Minibinder variants against a fructose-like EIIB protein

The target is PTS system fructose-like EIIB component 1 from Escherichia coli O157:H7.

Target sequence: MSKKLIALCACPMGLAHTFMAAQALEEAAVEAGYEVKIETQGADGIQNRLTAQDIAEATIIIHSVAVTPEDNERFESRDVYEITLQDAIKNAAGIIKEIEEMIASEQQ

Starting binder sequence: SSKFSREFLEKFAAKLIEIAKAIIKELDRLRKQMSKEEEEREKKSLVEDFGAILKRFVAKVEKFLN

The predicted pose of the binder on its target:
């Protein structure tokens, strides 16, 4: 069964940290065996927008954000793991591992 | 074994270019809006974080070639 990780990276100021966080999350998610889709929101607008289907199908949903995302009501019915942009840049692999361990313990 | 295909590495390379462009644009903005000390601290942070990403890219290229 394939597993999917989606993420949203958002910063109100510039794009550099947003893009770095997105790249770090993508690398770590692929290494952990996930199909990956990552939306960015910044000065260039919304890129790679997550659809309702993406949100419904995801095993893991991460918000790596410095602001509340645009259209955040899309995620109301889902558990979302919220981290900073620096968390993603510095420790994406560790964070994904921790989320996996939490999910595994919930499923027993 | 490596889960990173040639296609993934090519996309990664393209993203590095976009990050570099974003850093350059951000440094121009910082120069206009911050004290010299604040600018140097942010510049160092951006360069260090980008450097770490570059090192991971090189490591993945090495694995792909071996």
């Amino acid at each position: 069964m394939s597993k999917k990780l989606i993420a949203l990276c958002a910063c109100p100021m510039g794009l550099a940290h947003t893009f770095m966080a997105a790249q770090a999350l993508e690398e770590a998610a692929v290494e952990a065996g996930y199909e990956v889709k990552i939306e960015t929101q910044g000065a260039d607008g919304i890129q790679n927008r997550l659809t309702a289907q993406d949100i419904a199908e995801a095993t893991i949903i991460i918000h790596s954000v410095a602001v509340t995302p645009e259209d955040n009501e899309r995620f109301e019915s889902r558990d979302v793991y919220e981290i900073t942009l620096q968390d993603a840049i510095k420790n994406a692999a560790g964070i994904i591992k921790e989320i996996e361990e939490m999910i595994a313990s919930e499923q027993q | 074994s490596s889960k990173f295909s040639r296609e993934f590495l090519e996309k990664f390379a393209a993203k590095l270019i976009e990050i570099a462009k974003a850093i350059i644009k951000e440094l121009d903005r910082l120069r206009k809006q911050m004290s010299k000390e604040e600018e140097e601290r942010e510049k160092k942070s951006l360069v260090e974080d980008f450097g770490a990403i570059l090192k991971r890219f090189v490591a993945k290229v090495e694995k792909f070639l071996n």

None of these binders has been made or tested, so every structure and binding effect is a prediction.

1. What happens on mutating the binder's Lys15 to His, where the first helix forms a salt bridge with target Glu26? Predicted affinity holds level, and the starting design remains the incumbent. His15 hydrogen-bonds to target Gln23 instead, perhaps an even trade of polar contacts.

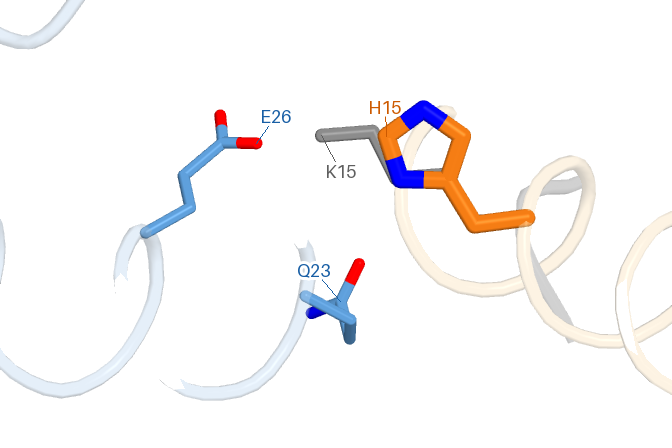
Lys15 to His, with the old side chain gray, the new one orange, and target Gln23 and Glu26 blue. Dashes in these pictures mark polar contacts in a single prediction; a bond that most other predictions lack is treated as absent in the text.

2. How does the binder fare with Phe12 to Ser, Glu26 to Asp and, on its second helix, Ile53 to Leu? Phe12 rests against target Gln23 and Glu27, binder Glu26 grazes target Gly14 through His17, and Ile53 meets target Met20. A slight predicted gain makes this the incumbent. Ser12 hydrogen-bonds to target Gln23, while Leu53 touches both that residue and Met20. Asp26 hydrogen-bonds to the backbone of target Leu15 and Ala16, at the start of a helix. Such sites often suit a short carboxylate, though its contribution is not isolated here.

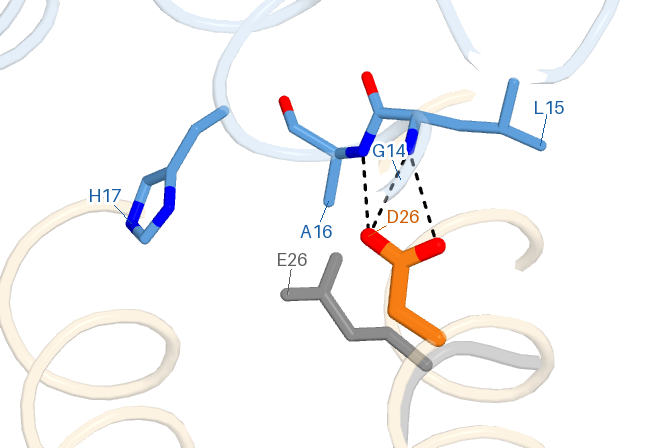
Binder Glu26 to Asp beside target Gly14, Leu15, Ala16 and His17.

3. Does charge matter in Glu18 to Lys, at a binder position lying against target Phe19? Predicted affinity hardly moves, and the incumbent stays. Lys18 keeps that contact and hydrogen-bonds to target Gln47, suggesting that either side chain's carbon stem can serve against the ring.

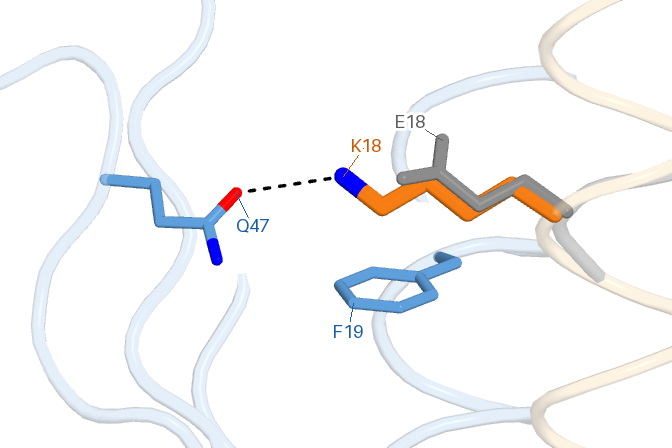
Glu18 to Lys near target Phe19 and Gln47.

4. What follows from Lys15 to Arg, Asp26 to Glu, Leu46 to Met and Lys60 to Arg? In order, the old residues contact the target at Gln23, Gly14 through Ala16, His17 and Glu27. Predicted affinity falls steeply, and the set is dropped. Three replacements keep their partners, but binder Glu26 retains only the bond to the target's Ala16 backbone. The longer acid may fit poorly, although the other mutations could share the blame.

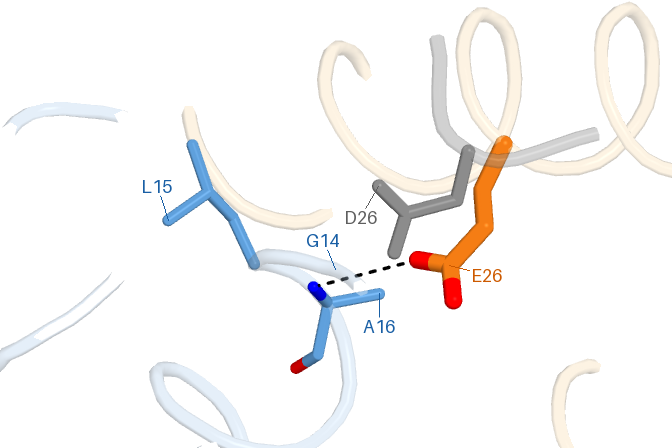
Asp26 to Glu beside target Gly14, Leu15 and Ala16.

5. What does Lys11 to Asn do, given this binder lysine's salt bridge to target Glu26? The prediction is essentially unchanged, so Lys11 stays. Asn11 finds no lasting partner, which suggests the bridge is dispensable.

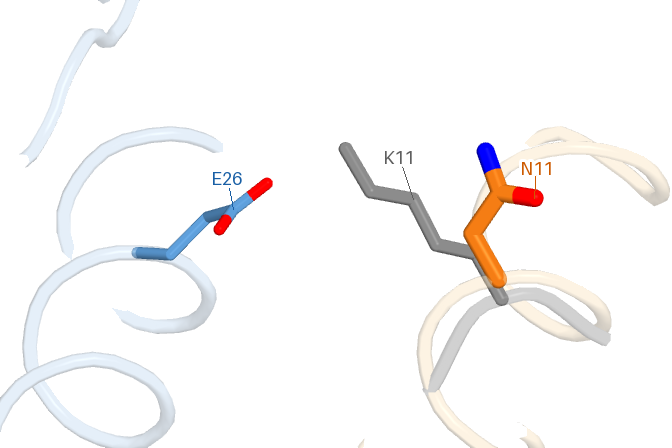
Lys11 to Asn with target Glu26.

6. How do Lys15 to Phe, Ile19 to Val, Ala22 to Phe and Leu46 to His work together? Lys15 touches target Gln23 and Leu46 target His17, while Ile19 and Ala22 between them cover target Leu15, Ala16, Phe19 and Met20. The predicted loss is large, and the incumbent stands. The variant cannot be placed reliably on the target, so contacts offer no explanation.

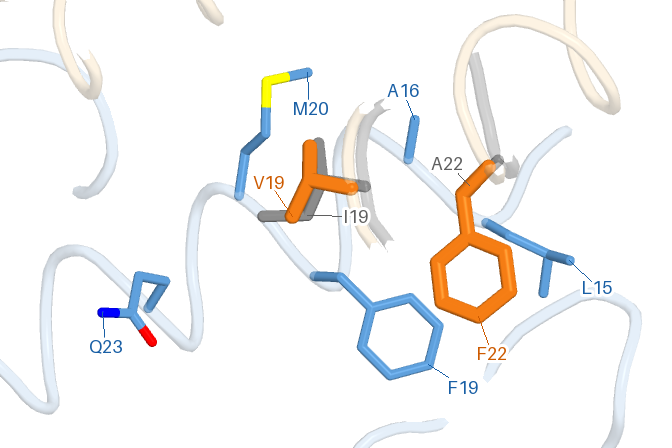
Ala22 to Phe and Ile19 to Val among target Leu15, Ala16, Phe19, Met20 and Gln23.

7. What about Phe4 to Val, Ser12 to Phe, Asp26 to Glu and Arg29 to Lys? Phe4, in the binder's opening loop, covers target Val30 and Glu31. Ser12 bonds to target Gln23, Asp26 to the target backbone at Leu15 and Ala16, and Arg29 to that at Met13. Predicted affinity falls, and none is kept. Phe12 regains its original packing and binder Glu26 preserves the backbone bonds, but Val4 loses hold and Lys29 only brushes target Met13. Weaker contacts at both ends of the first helix may be responsible.

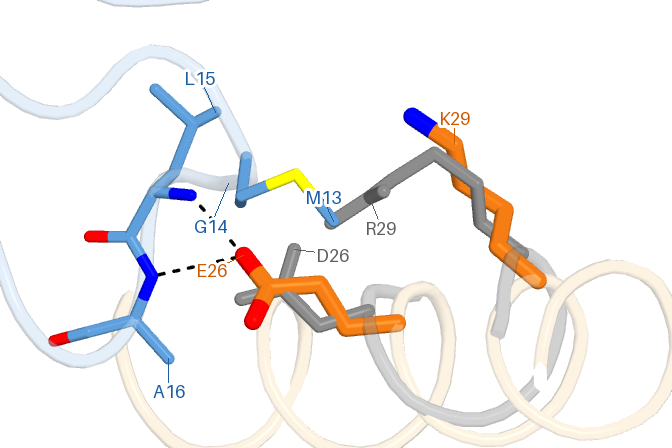
Asp26 to Glu and Arg29 to Lys along target Met13 through Ala16.

8. Where do Lys3 to Asn, Phe8 to Tyr and Lys15 to Arg lead? Lys3 has no stable partner, Phe8 lies across target Glu26, Glu27 and Val30, and Lys15 meets target Gln23. With no clear predicted gain or loss, the incumbent remains. Tyr8 touches only target Glu26, while Arg15 forms a salt bridge to that residue and a hydrogen bond to target Gln23, possibly offsetting the lost packing.

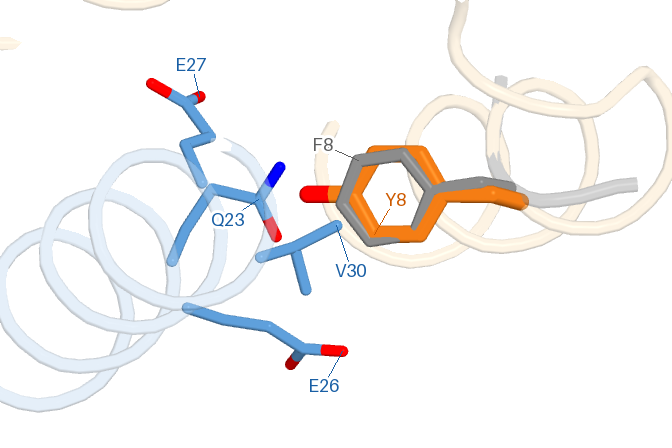
Phe8 to Tyr with target Gln23, Glu26, Glu27 and Val30.

9. What comes of Lys60 to Asn, where the binder's second helix forms a salt bridge with target Glu27? Predicted affinity rises slightly, and the mutation is carried forward. Asn60 scarcely reaches that glutamate, but binder Lys63 now pairs with target Glu31. This exchange of bridges does not clearly explain the gain.

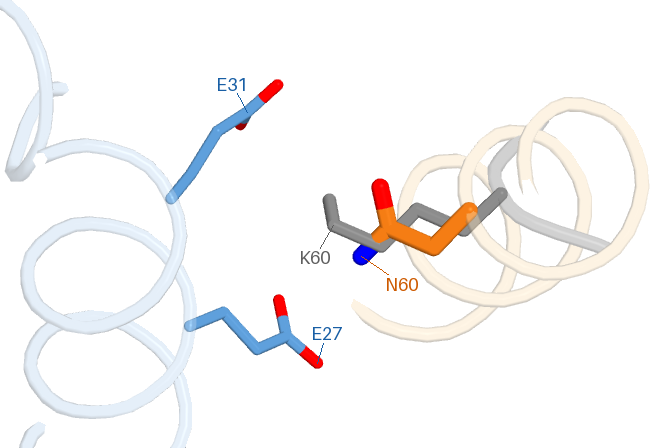
Lys60 to Asn near target Glu27 and Glu31.

10. How does the binder respond to Phe4 to Asn, Asp26 to Thr, Phe50 to Thr and Leu53 to Glu? Phe4 covers target Glu27, Val30 and Glu31, and Asp26 holds the target backbone. Phe50 skims target Met20, and Leu53 sits against target Met20 and Gln23. A large predicted loss rules the set out. No reliable bound arrangement emerges, so lost hydrophobic packing and backbone bonds are only possible causes.

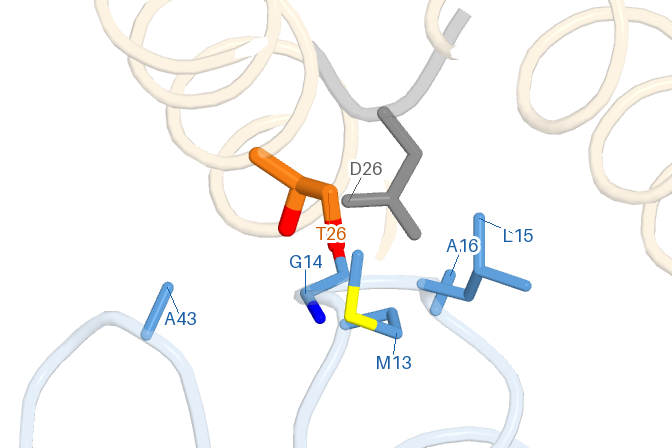
Asp26 to Thr with target Met13 through Ala16 and Ala43.

11. Does Ser12 to Thr, adding a methyl group beside the binder's hydrogen bond to target Gln23, make a difference? Predicted affinity is about the same, and serine stays. Thr12 makes the same bond, so either hydroxyl seems adequate.

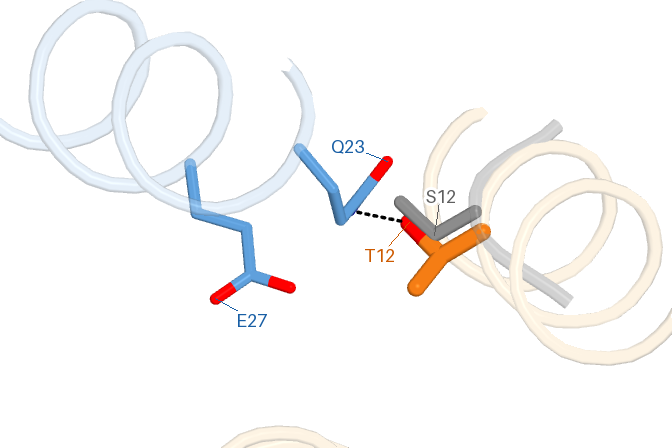
Ser12 to Thr beside target Gln23 and Glu27.

12. What is the effect of Ala22 to Ile, Asp49 to Asn and Val61 to Leu? Ala22 nestles against target Leu15, Ala16 and Phe19. Asp49 hydrogen-bonds to target His17 and Gln86 and touches target Met20 and Ile89, while Val61 has no regular contact. The result is a slight predicted loss, leaving the incumbent in place. Asn49 keeps the hydrogen bonds, but Ile22 loses target Leu15, and binder Asp26 loses its bond to that residue's backbone. The branched isoleucine may nudge the loop away, or the missing charge may matter.

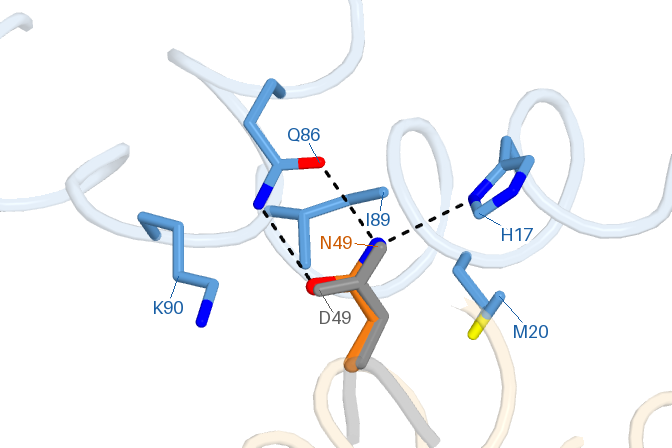
Asp49 to Asn among target His17, Met20, Gln86, Ile89 and Lys90.

13. What if Lys3 to Asn, Ala22 to Leu, Val47 to Phe and Lys63 to Ala are combined? Both lysines contact target Glu31, Ala22 meets target Leu15, Ala16 and Phe19, and Val47 lacks a steady partner. Predicted affinity stays level, and nothing is adopted. Leu22 keeps alanine's partners and Asn3 bonds to the target's Glu31 backbone, while Phe47 and Ala63 make no lasting contact. Position 22 apparently has room for leucine.

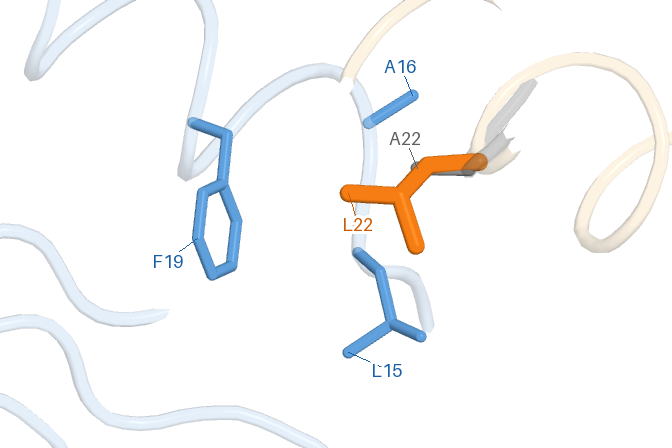
Ala22 to Leu against target Leu15, Ala16 and Phe19.

14. How do Ser12 to Thr, Lys15 to Asn, Glu18 to Lys and Ala52 to Leu fare? The first two binder residues contact target Gln23, and the others currently have no stable partner. Predicted affinity rises, and all four join the incumbent. Thr12 and Asn15 both hydrogen-bond to target Gln23, Lys18 leans on target Phe19, and Leu52 reaches target Ile89 and Lys90. Thr12 and Lys18 are each neutral alone in earlier steps, which points to Leu52's added packing, Asn15 or the combination.

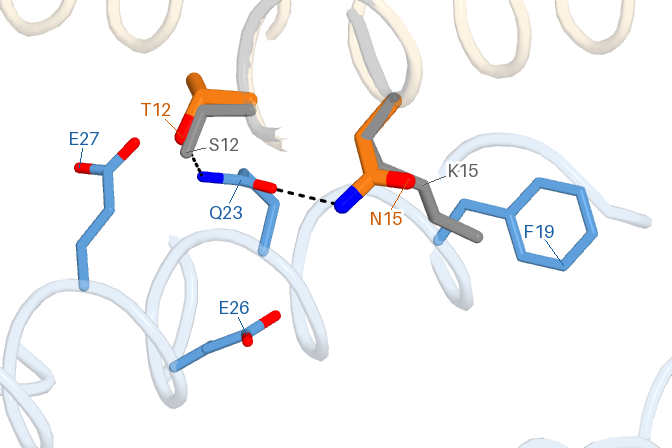
Ser12 to Thr and Lys15 to Asn with target Phe19, Gln23, Glu26 and Glu27.

15. What do Thr12 to Ser, Leu46 to Met and Asn60 to Arg bring? Thr12 bonds to and presses against target Gln23, Leu46 rests on target His17, and Asn60 grazes target Glu27. They bring a predicted loss and are set aside. Ser12 keeps only the hydrogen bond and Met46 makes marginal contact, while Arg60 forms salt bridges to target Glu27 and Glu31. The added charge pairs apparently fail to make up for looser packing.

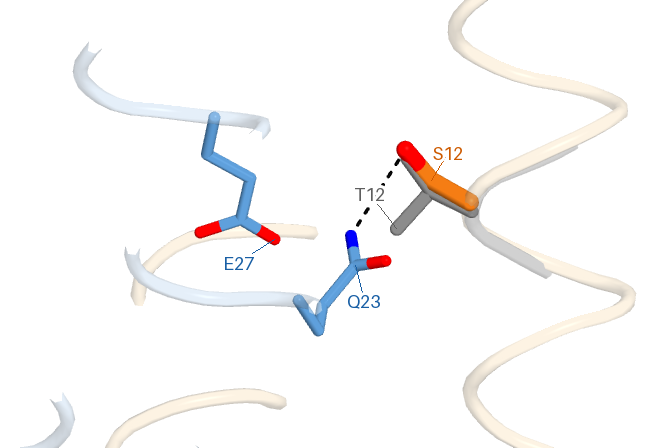
Thr12 to Ser near target Gln23 and Glu27.

16. What happens with Ser2 to Lys, Thr12 to Asn, Ile23 to Trp and Arg29 to Val? Ser2 brushes target Glu31, Thr12 engages target Gln23, Ile23 fits against target Ala16 and Met20, and Arg29 bonds to the target's Met13 backbone. Predicted affinity falls sharply, so the incumbent stays. Lys2 remains peripheral, and Asn12 shifts its hydrogen bond to target Glu27. Trp23 hardly reaches isoleucine's partners and Val29 loses the backbone bond, both plausible causes.

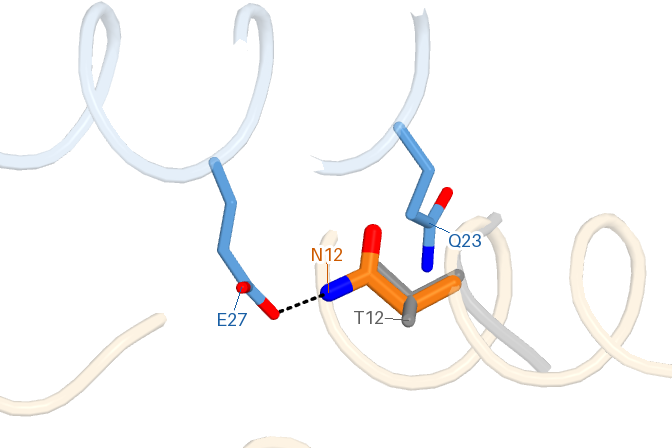
Thr12 to Asn with target Gln23 and Glu27.

17. How does the design take Lys3 to Asn, Lys18 to Glu and Ala22 to Leu? Lys3 has no lasting contact, Lys18 touches target Phe19, and Ala22 meets target Leu15, Ala16 and Phe19. The prediction is roughly a tie, and the incumbent is retained. Neither Asn3 nor Glu18 holds the target, while Leu22 preserves the existing packing, again suggesting some freedom at these positions.

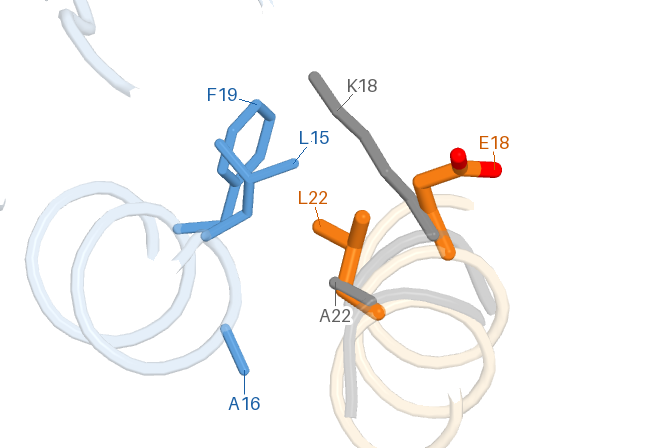
Ala22 to Leu and Lys18 to Glu beside target Leu15, Ala16 and Phe19.

18. What results from Ala22 to Lys, Asp26 to Trp and Phe50 to Leu? Ala22 and Asp26 both engage target Leu15 and Ala16, and Phe50 skims target Met20. There is a predicted loss, and the mutations are discarded. Lys22 gives up target Leu15 and forms a salt bridge with target Asp44, Leu50 stays marginal, and Trp26 has no steady contact. Binder Arg29 also loses its bond, so release of the target loop is a likely cause.

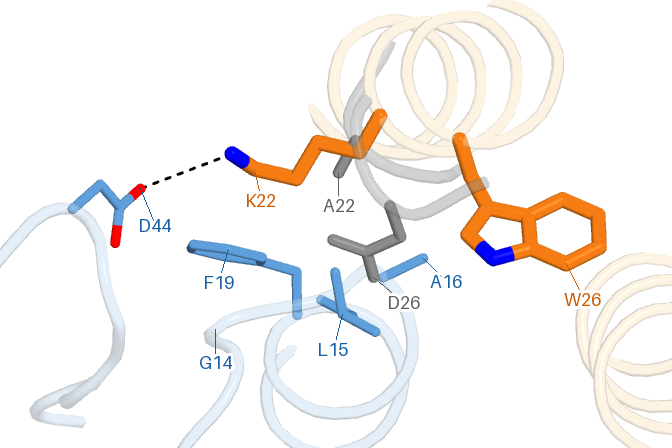
Ala22 to Lys and Asp26 to Trp with target Gly14, Leu15, Ala16, Phe19 and Asp44.

The best design is the incumbent from step 14, a large predicted gain over the start. It carries Phe12 to Thr, Lys15 to Asn, Glu18 to Lys, Glu26 to Asp, Ala52 to Leu, Ile53 to Leu and Lys60 to Asn.

Final binder sequence: SSKFSREFLEKTAANLIKIAKAIIKDLDRLRKQMSKEEEEREKKSLVEDFGLLLKRFVANVEKFLN

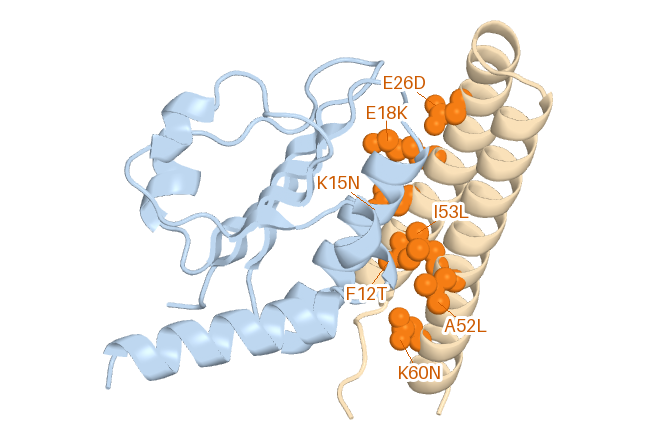
The final complex, with the target pale blue, the binder pale orange, and side chains that differ from the start as orange spheres.

The predictions favor a binder that holds the target backbone from Met13 to Ala16 with a short acid, Asp26, and a long hydrogen-bond donor, Arg29. They favor aliphatic side chains at binder positions 19, 23 and 53 around target Met20, with Leu46 on target His17 and Leu52 on target Ile89 and Lys90. Aromatic Phe4 and Phe8 cover the area around target Val30. Compact polar residues complete the interface: Thr12 and Asn15 at target Gln23, and Asp49 at target His17 and Gln86. Binder position 22 accepts alanine or leucine.

Most of these preferences are inferred from grouped mutations. With that caution, the predictions argue against replacing binder Asp26, Arg29 or Phe4, placing large aromatics at positions 22 or 23, or trading close packing and backbone hydrogen bonds for extra salt bridges.